# Reading a nanobody interface with adenosylcobinamide kinase

The target is adenosylcobinamide kinase from Bacillaceae.

Target sequence: MHFILGGAFNGKHEWVKKEYDHLTWYSAYKKDSLPEKLPGDKVIAIEGIERWIREYILENEQIDAVCERFQKRIDTWMEWEQETNGTVVVIGTEVGKGIVPMNEQDRSFRDACGYIYQYLTEKAAIVDQIWYGIPQRLKEELT

Starting nanobody, numbered sequentially rather than by an antibody scheme: EVQLVESGGGVVQPGGSLRLSCVASRIDYRLILTAWYRQTPGNQRDWLATIISSGKAWYADSVKGRFTVSRDNAKNTVYLQMNSLRPEDTALYYCRDGISGYWGQGTLVTVSS

Predicted complex (target, then binder):
Amino acid sequence: MHFILGGAFNGKHEWVKKEYDHLTWYSAYKKDSLPEKLPGDKVIAIEGIERWIREYILENEQIDAVCERFQKRIDTWMEWEQETNGTVVVIGTEVGKGIVPMNEQDRSFRDACGYIYQYLTEKAAIVDQIWYGIPQRLKEELT
Amino acid sequence: EVQLVESGGGVVQPGGSLRLSCVASRIDYRLILTAWYRQTPGNQRDWLATIISSGKAWYADSVKGRFTVSRDNAKNTVYLQMNSLRPEDTALYYCRDGISGYWGQGTLVTVSS
């Protein structure tokens, strides 16, 4: 698994597109559902994970339940990788840049992203953070 | 607005040790995913280590066994313990928040005899 972070408009999509051949894309920005069963393609890109997190928070789900949902889904994607020898690329946007006081849902959204992003960092073999098209490594683990 | 602040840089002899600290400028900003980098003039920033809130950490091969990243959750502080320092470790050291993408201003480490 490869986890990609970066700010909005920092070139995450284009960088991933150049890094991998023959990608199948799922995008929350295109109103795709959070994927559960992945196709038999070699590389799957899952873009806009922060948008799906926001959607569940706005549906009044408790933050612990949202985090558990995403952790189980991420585990399912990792199982798919082992079964198919494919690669999942997860792409998320940087959050929490402003000074807050925000409403309770915005705080829950920021906190959920923090917990889910650290889970992705723990599970992914490689983590990169894209800054204006330039990758910055955050983790590399060659098992 | 949140900023990261590094401290603990200085001058040390080869074989020596330093401990760097990274804090957020606001007490209400929890460090969850933090990474250390270093930079020499004219070069890109090199990744050194990453730590998450549980204390689990990962290292670049160039520093494994010499550098240890750790955290104190009560103080909301991330540390980089640097041992067996070499002249090639001379650099500006940065911490970065992986959630917001903010960088610190850096702290200078000089290793010279």

All structures and binding outcomes here are computed, and none has been checked by experiment.

## 1. Gly101 to Val

With Gly101 swapped to Val in the binder's CDR3 loop, predicted binding is weaker than in the starting design, our reference.

Glycine only grazes the target's Glu94 and Gln129. Valine rests against Glu94, and binder Ile32 picks up target Tyr115, but binder Arg96 stops packing against Gln129. A branched side chain may unsettle a loop that relies on glycine's flexibility.

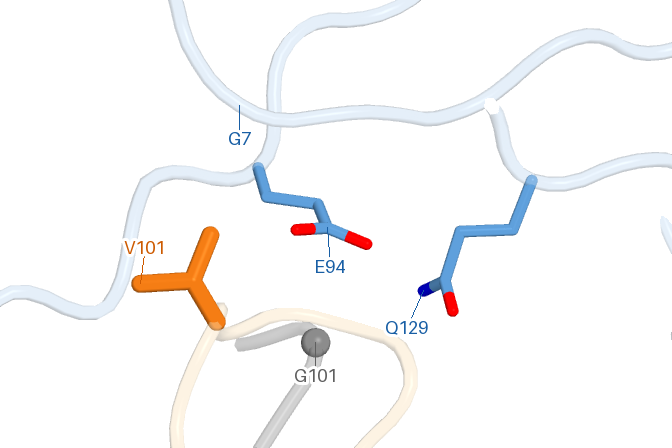
Gly101 to Val near target Gly7, Glu94 and Gln129, with the old residue in gray, the new one in orange and the target in blue. Here and below, any dashes link polar atoms that lie close in one sampled model; the text counts only contacts that most of the models share.

## 2. Asp97 to Asn

Let's talk about Asp97 to Asn, also in CDR3. It is predicted to hurt binding badly.

The aspartate merely brushes target Gln129, yet the mutant has no reliable docked position. Contacts don't explain this, though the negative charge might help hold the loop in shape.

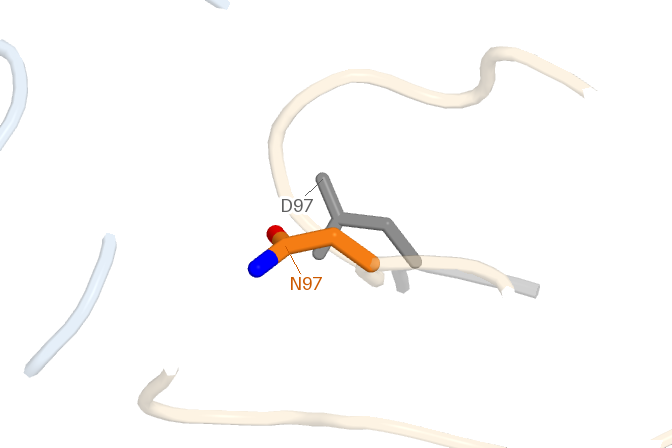
Asp97 to Asn, with no target residue close enough to draw.

## 3. Ser54 to Arg

The Ser54 to Arg mutant, set against the reference, is a weaker predicted binder.

This CDR2 serine lightly touches target Gln118, while arginine lies against target Arg137 instead. Packing is lost between binder Lys56 and target Glu122, and between binder Arg96 and target Gln129. Bringing like charges together may add to the cost.

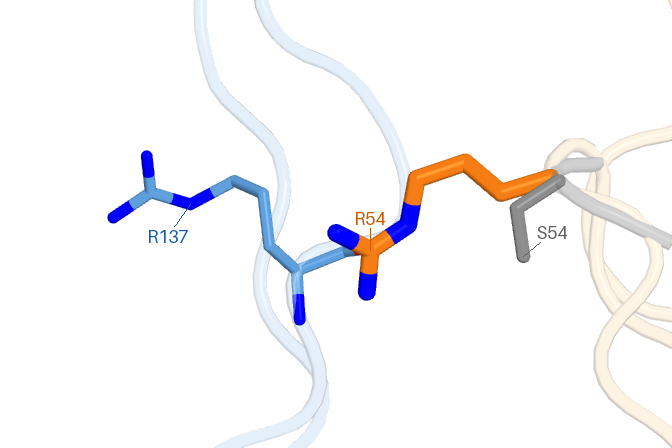
Ser54 to Arg beside target Arg137, with the old binder laid onto the new pose.

## 4. Gly101 to Trp

Carrying Gly101 to Trp, the binder is severely impaired in predicted binding.

Where glycine hardly meets the target, tryptophan presses against its Gly7, Glu94, Lys97, Gln129 and Trp131, and hydrogen-bonds to Glu94. More contact need not mean a better fit: accommodating the ring may strain CDR3.

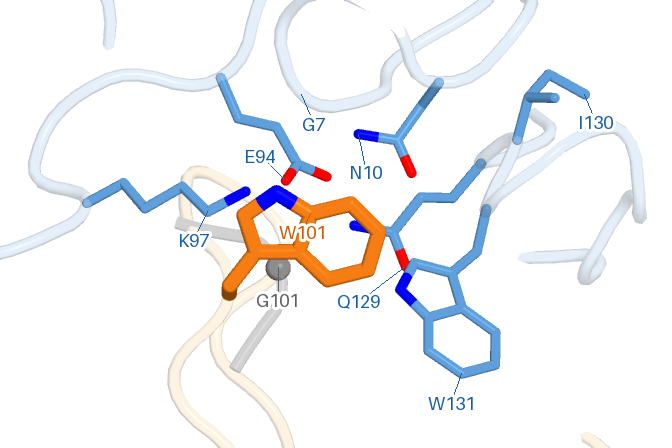
Gly101 to Trp among target residues including Gly7, Glu94, Lys97, Gln129 and Trp131.

## 5. Gly101 to Asn

In the Gly101 to Asn mutant, the modelled hold on the target is weaker than in the reference.

Asparagine turns glycine's glancing touch on target Glu94 into packing, much as valine does. Greasy, aromatic and polar replacements all fall short, suggesting that this spot needs glycine's small size or backbone freedom.

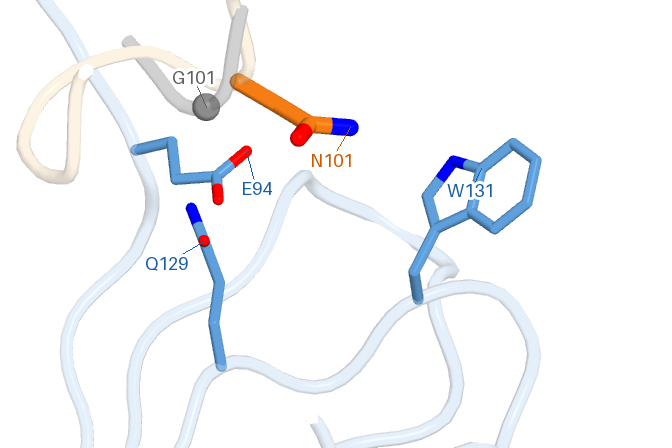
Gly101 to Asn near target Glu94, Gln129 and Trp131.

## 6. Ser100 to Phe

Consider Ser100 to Phe, next door in CDR3. It sharply reduces predicted binding.

Serine sits against target Gly96. Phenylalanine adds contact with target Val95, but binder Ile99 loses its backbone-to-backbone hydrogen bond with that same valine. The ring may wedge the two loops apart.

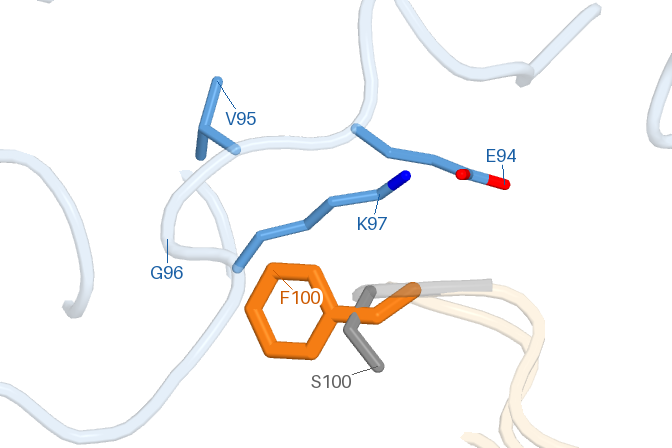
Ser100 to Phe beside target Glu94, Val95, Gly96 and Lys97.

## 7. Leu33 to Asn

The Leu33 to Asn mutant is expected to be a far weaker binder than the reference.

Leucine, in CDR1, packs against Thr121 on a target helix. In the mutant the nanobody docks differently, with asparagine hydrogen-bonding to target Gln129 and touching Leu138. The hydrophobic contact probably helps set the original orientation.

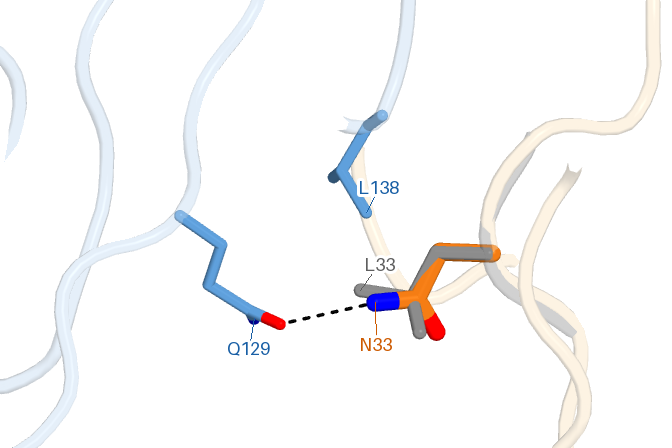
Leu33 to Asn near target Gln129 and Leu138, with the old binder laid onto the new pose.

## 8. Trp58 to Ser

With Trp58 swapped to Ser, the binder is greatly impaired in computed binding.

This CDR2 tryptophan spreads across the target's Thr121, Glu122 and Lys139 and hydrogen-bonds to Glu141. With serine, no convincing complex emerges. A small hydroxyl side chain presumably cannot replace a broad ring lying against the carbon chains of glutamate and lysine.

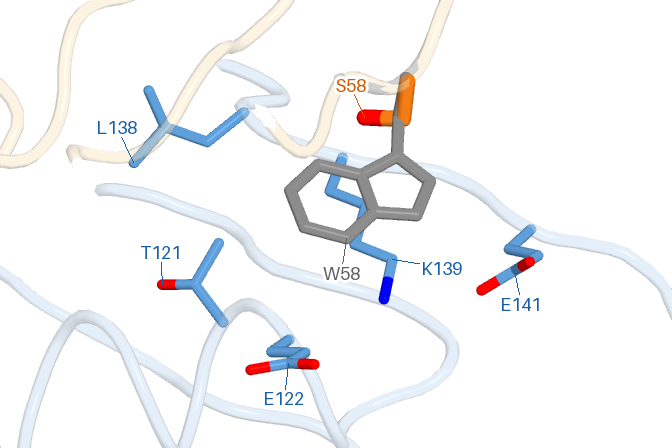
Trp58 to Ser near target Thr121, Glu122, Leu138, Lys139 and Glu141, with the mutant laid onto the earlier pose.

## 9. Ile99 to Glu

In the Ile99 to Glu mutant, predicted binding is much weaker than in the reference.

Isoleucine nestles against target Gly114 and Tyr117 while its backbone pairs with Val95. Glutamate leaves the docking uncertain, probably because a charged group is costly to bury on this largely nonpolar patch.

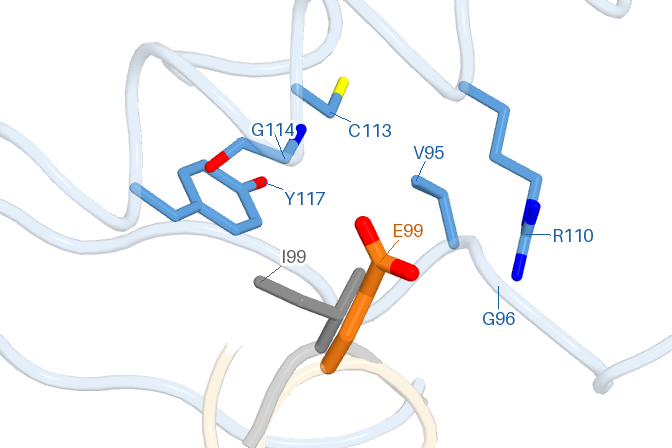
Ile99 to Glu among target residues including Val95, Cys113, Gly114 and Tyr117.

## 10. Ser53 to Tyr

Let's look at Ser53 to Tyr, in CDR2. It helps predicted binding, and this mutant becomes the reference.

Serine hydrogen-bonds to target Gln118 through both backbone and side chain. Tyrosine keeps only the backbone bond, so the contacts don't account for the gain. They do suggest that serine's hydroxyl is dispensable.

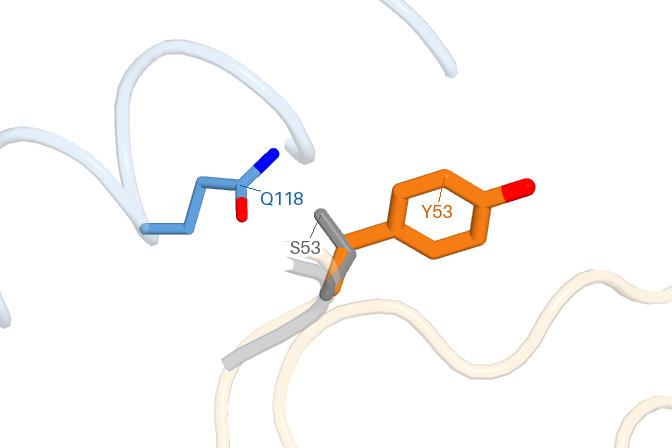
Ser53 to Tyr beside target Gln118.

## 11. Tyr29 to Glu

The Tyr29 to Glu mutant, set against the new reference, is a far weaker predicted binder.

The CDR1 tyrosine leans on target Arg110. Glutamate might seem a natural partner for arginine, but it makes no lasting target contact. Binder Ile32 also loses target Gln118, although binder Ser54 gains a backbone hydrogen bond to it, and binder Arg96 trades its hydrogen bond to target Gln136 for one to Gln129. Ring packing appears to serve better here than opposite charge.

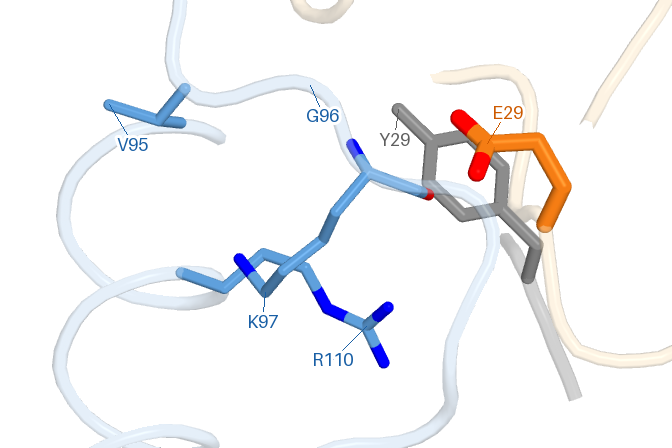
Tyr29 to Glu near target Val95, Gly96, Lys97 and Arg110.

## 12. Ser100 to Phe alongside Tyr53

Carrying Ser100 to Phe on top of Tyr53, the binder is heavily impaired in predicted binding.

Serine now only skims the target loop from Glu94 to Lys97. Phenylalanine packs against target Val95, Gly96 and Arg110, while binder Arg96 shifts its hydrogen bond from target Gln136 to Gln129. Ile99 keeps its backbone bond this time, so losing that bond cannot be the whole explanation for the earlier drop.

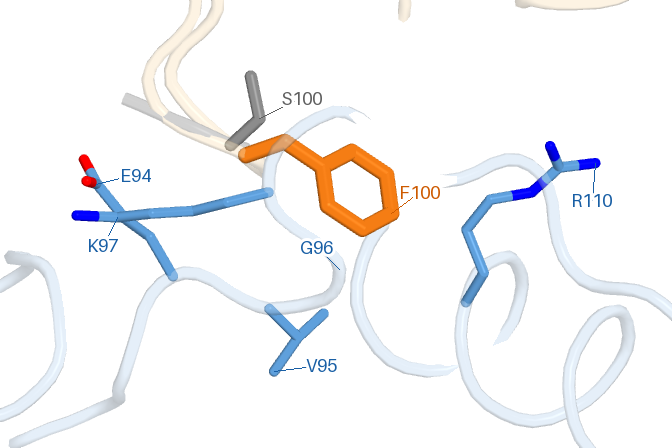
Ser100 to Phe in the Tyr53 design, near target Glu94 to Lys97 and Arg110.

## 13. Ile32 to Tyr

In the Ile32 to Tyr mutant, predicted binding is stronger than in the reference. It becomes the new reference, carrying both Tyr32 and Tyr53.

Isoleucine, in CDR1, touches Gly114 and Gln118 on the target helix. Tyrosine gives up Gln118 but lies along Asp111, Gly114 and Tyr115, and hydrogen-bonds to Asp111. Glycine's lack of a side chain likely leaves room for the flat ring, whose hydroxyl suits an acidic partner.

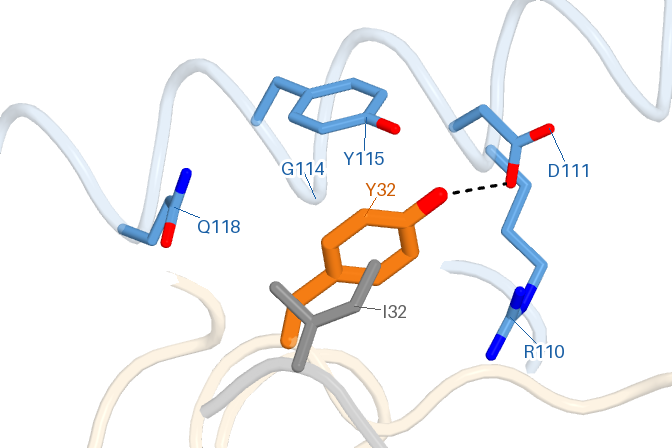
Ile32 to Tyr along target Arg110, Asp111, Gly114, Tyr115 and Gln118.

## 14. Ile99 to Val

Let's talk about Ile99 to Val. It leaves predicted binding about the same, and the reference keeps isoleucine.

Valine preserves the backbone bond to target Val95 and the packing on Tyr117, losing only Gly114. Taken with the glutamate mutant, this suggests that hydrophobic character matters more here than exact length.

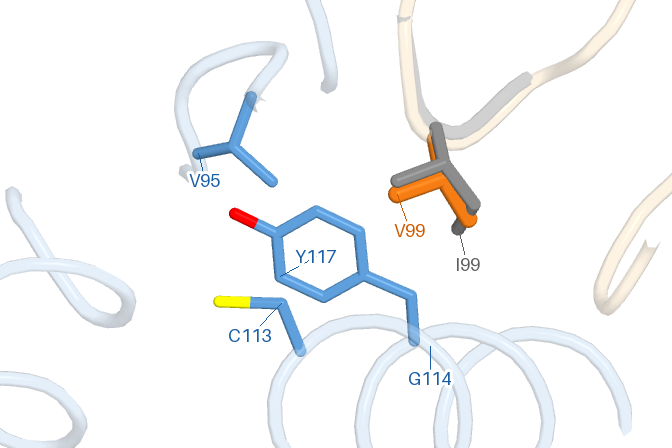
Ile99 to Val near target Val95, Cys113, Gly114 and Tyr117.

## 15. Gly98 to Leu

The mutant with binder Gly98 swapped to Leu is predicted to be roughly equivalent to the reference, which stays unchanged.

Glycine's backbone hydrogen bond to target Gln129 gives way to leucine packing against target Leu138. Binder Leu33 gains target Tyr117, and the framework rearranges its contacts. Binder Tyr37 now hydrogen-bonds to target Gln129 instead of the Arg137 backbone. Binder Trp47 shifts from target Arg137 to Gln136 and loses its bond to the Leu138 backbone. Gains and losses seem to cancel.

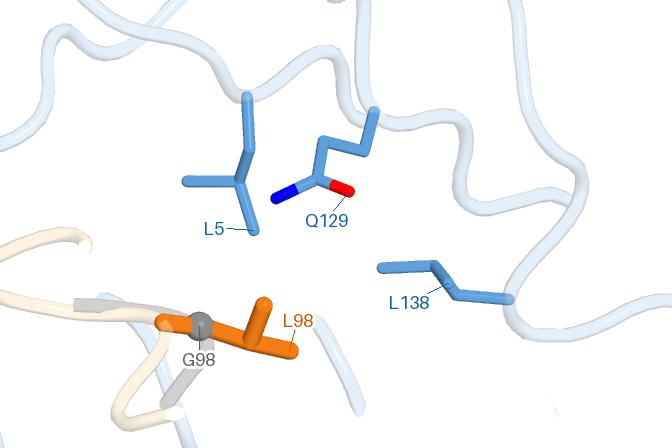
Binder Gly98 to Leu near target Leu5, Gln129 and Leu138.

## 16. Ser100 to Phe alongside Tyr32 and Tyr53

Carrying Ser100 to Phe with both new tyrosines, the binder is greatly impaired in expected binding.

Serine's light touch on target Glu94, Val95 and Lys97 is replaced by packing on Val95, Gly96 and Arg110. Binder Ile99 gains target Cys113, and binder Tyr37 trades the target's Arg137 backbone for Gln129. The side effects differ in each background but the penalty recurs, suggesting that the ring is simply too bulky here.

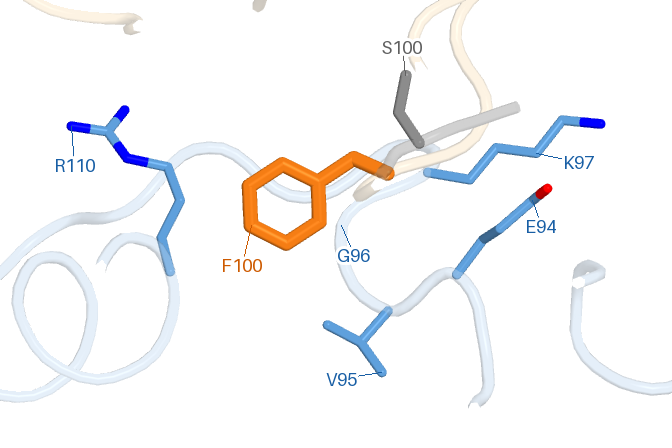
Ser100 to Phe in the Tyr32 and Tyr53 design, near target Glu94 to Lys97 and Arg110.

## What this target wants

The best design combines Ser53 to Tyr with Ile32 to Tyr. Its predicted binding is far better than the start's, and its interface is modelled with confidence.

Final nanobody: EVQLVESGGGVVQPGGSLRLSCVASRIDYRLYLTAWYRQTPGNQRDWLATIIYSGKAWYADSVKGRFTVSRDNAKNTVYLQMNSLRPEDTALYYCRDGISGYWGQGTLVTVSS

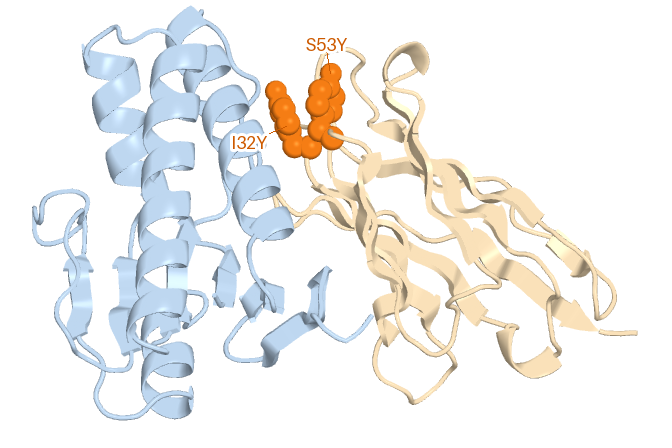
The final complex, with the target in pale blue, the binder in pale orange and the changed side chains as orange spheres.

Along the target helix from Arg110 to Glu122, the predictions favor aromatic and hydrophobic side chains. Binder Tyr29 meets Arg110, Tyr32 reaches Asp111, Leu33 covers Thr121, and Trp58 spans Glu122 and Lys139. In the final model, binder Tyr53 also packs against target Tyr115, which may explain its benefit.

In CDR3, they favor Ile or Val at 99, against target Tyr117 and backbone-paired with Val95. Around it, they prefer Asp97, a small Ser100 and Gly101, while position 98 tolerates leucine.

Other contacts in the model were never tested by swaps. Binder Tyr37, Trp47 and Thr50 hydrogen-bond to the target backbone at Arg137 and Leu138, binder Lys56 forms a salt bridge with Glu122, and binder Arg96 bonds to Gln129 and Gln136.

The predictions argue against bulk at binder positions 100 and 101, glutamate at 29 or 99, arginine at 54, asparagine at 97, and small polar replacements for Leu33 or Trp58. They favor added contact where the target seems to have room for it, as tyrosine finds over Gly114.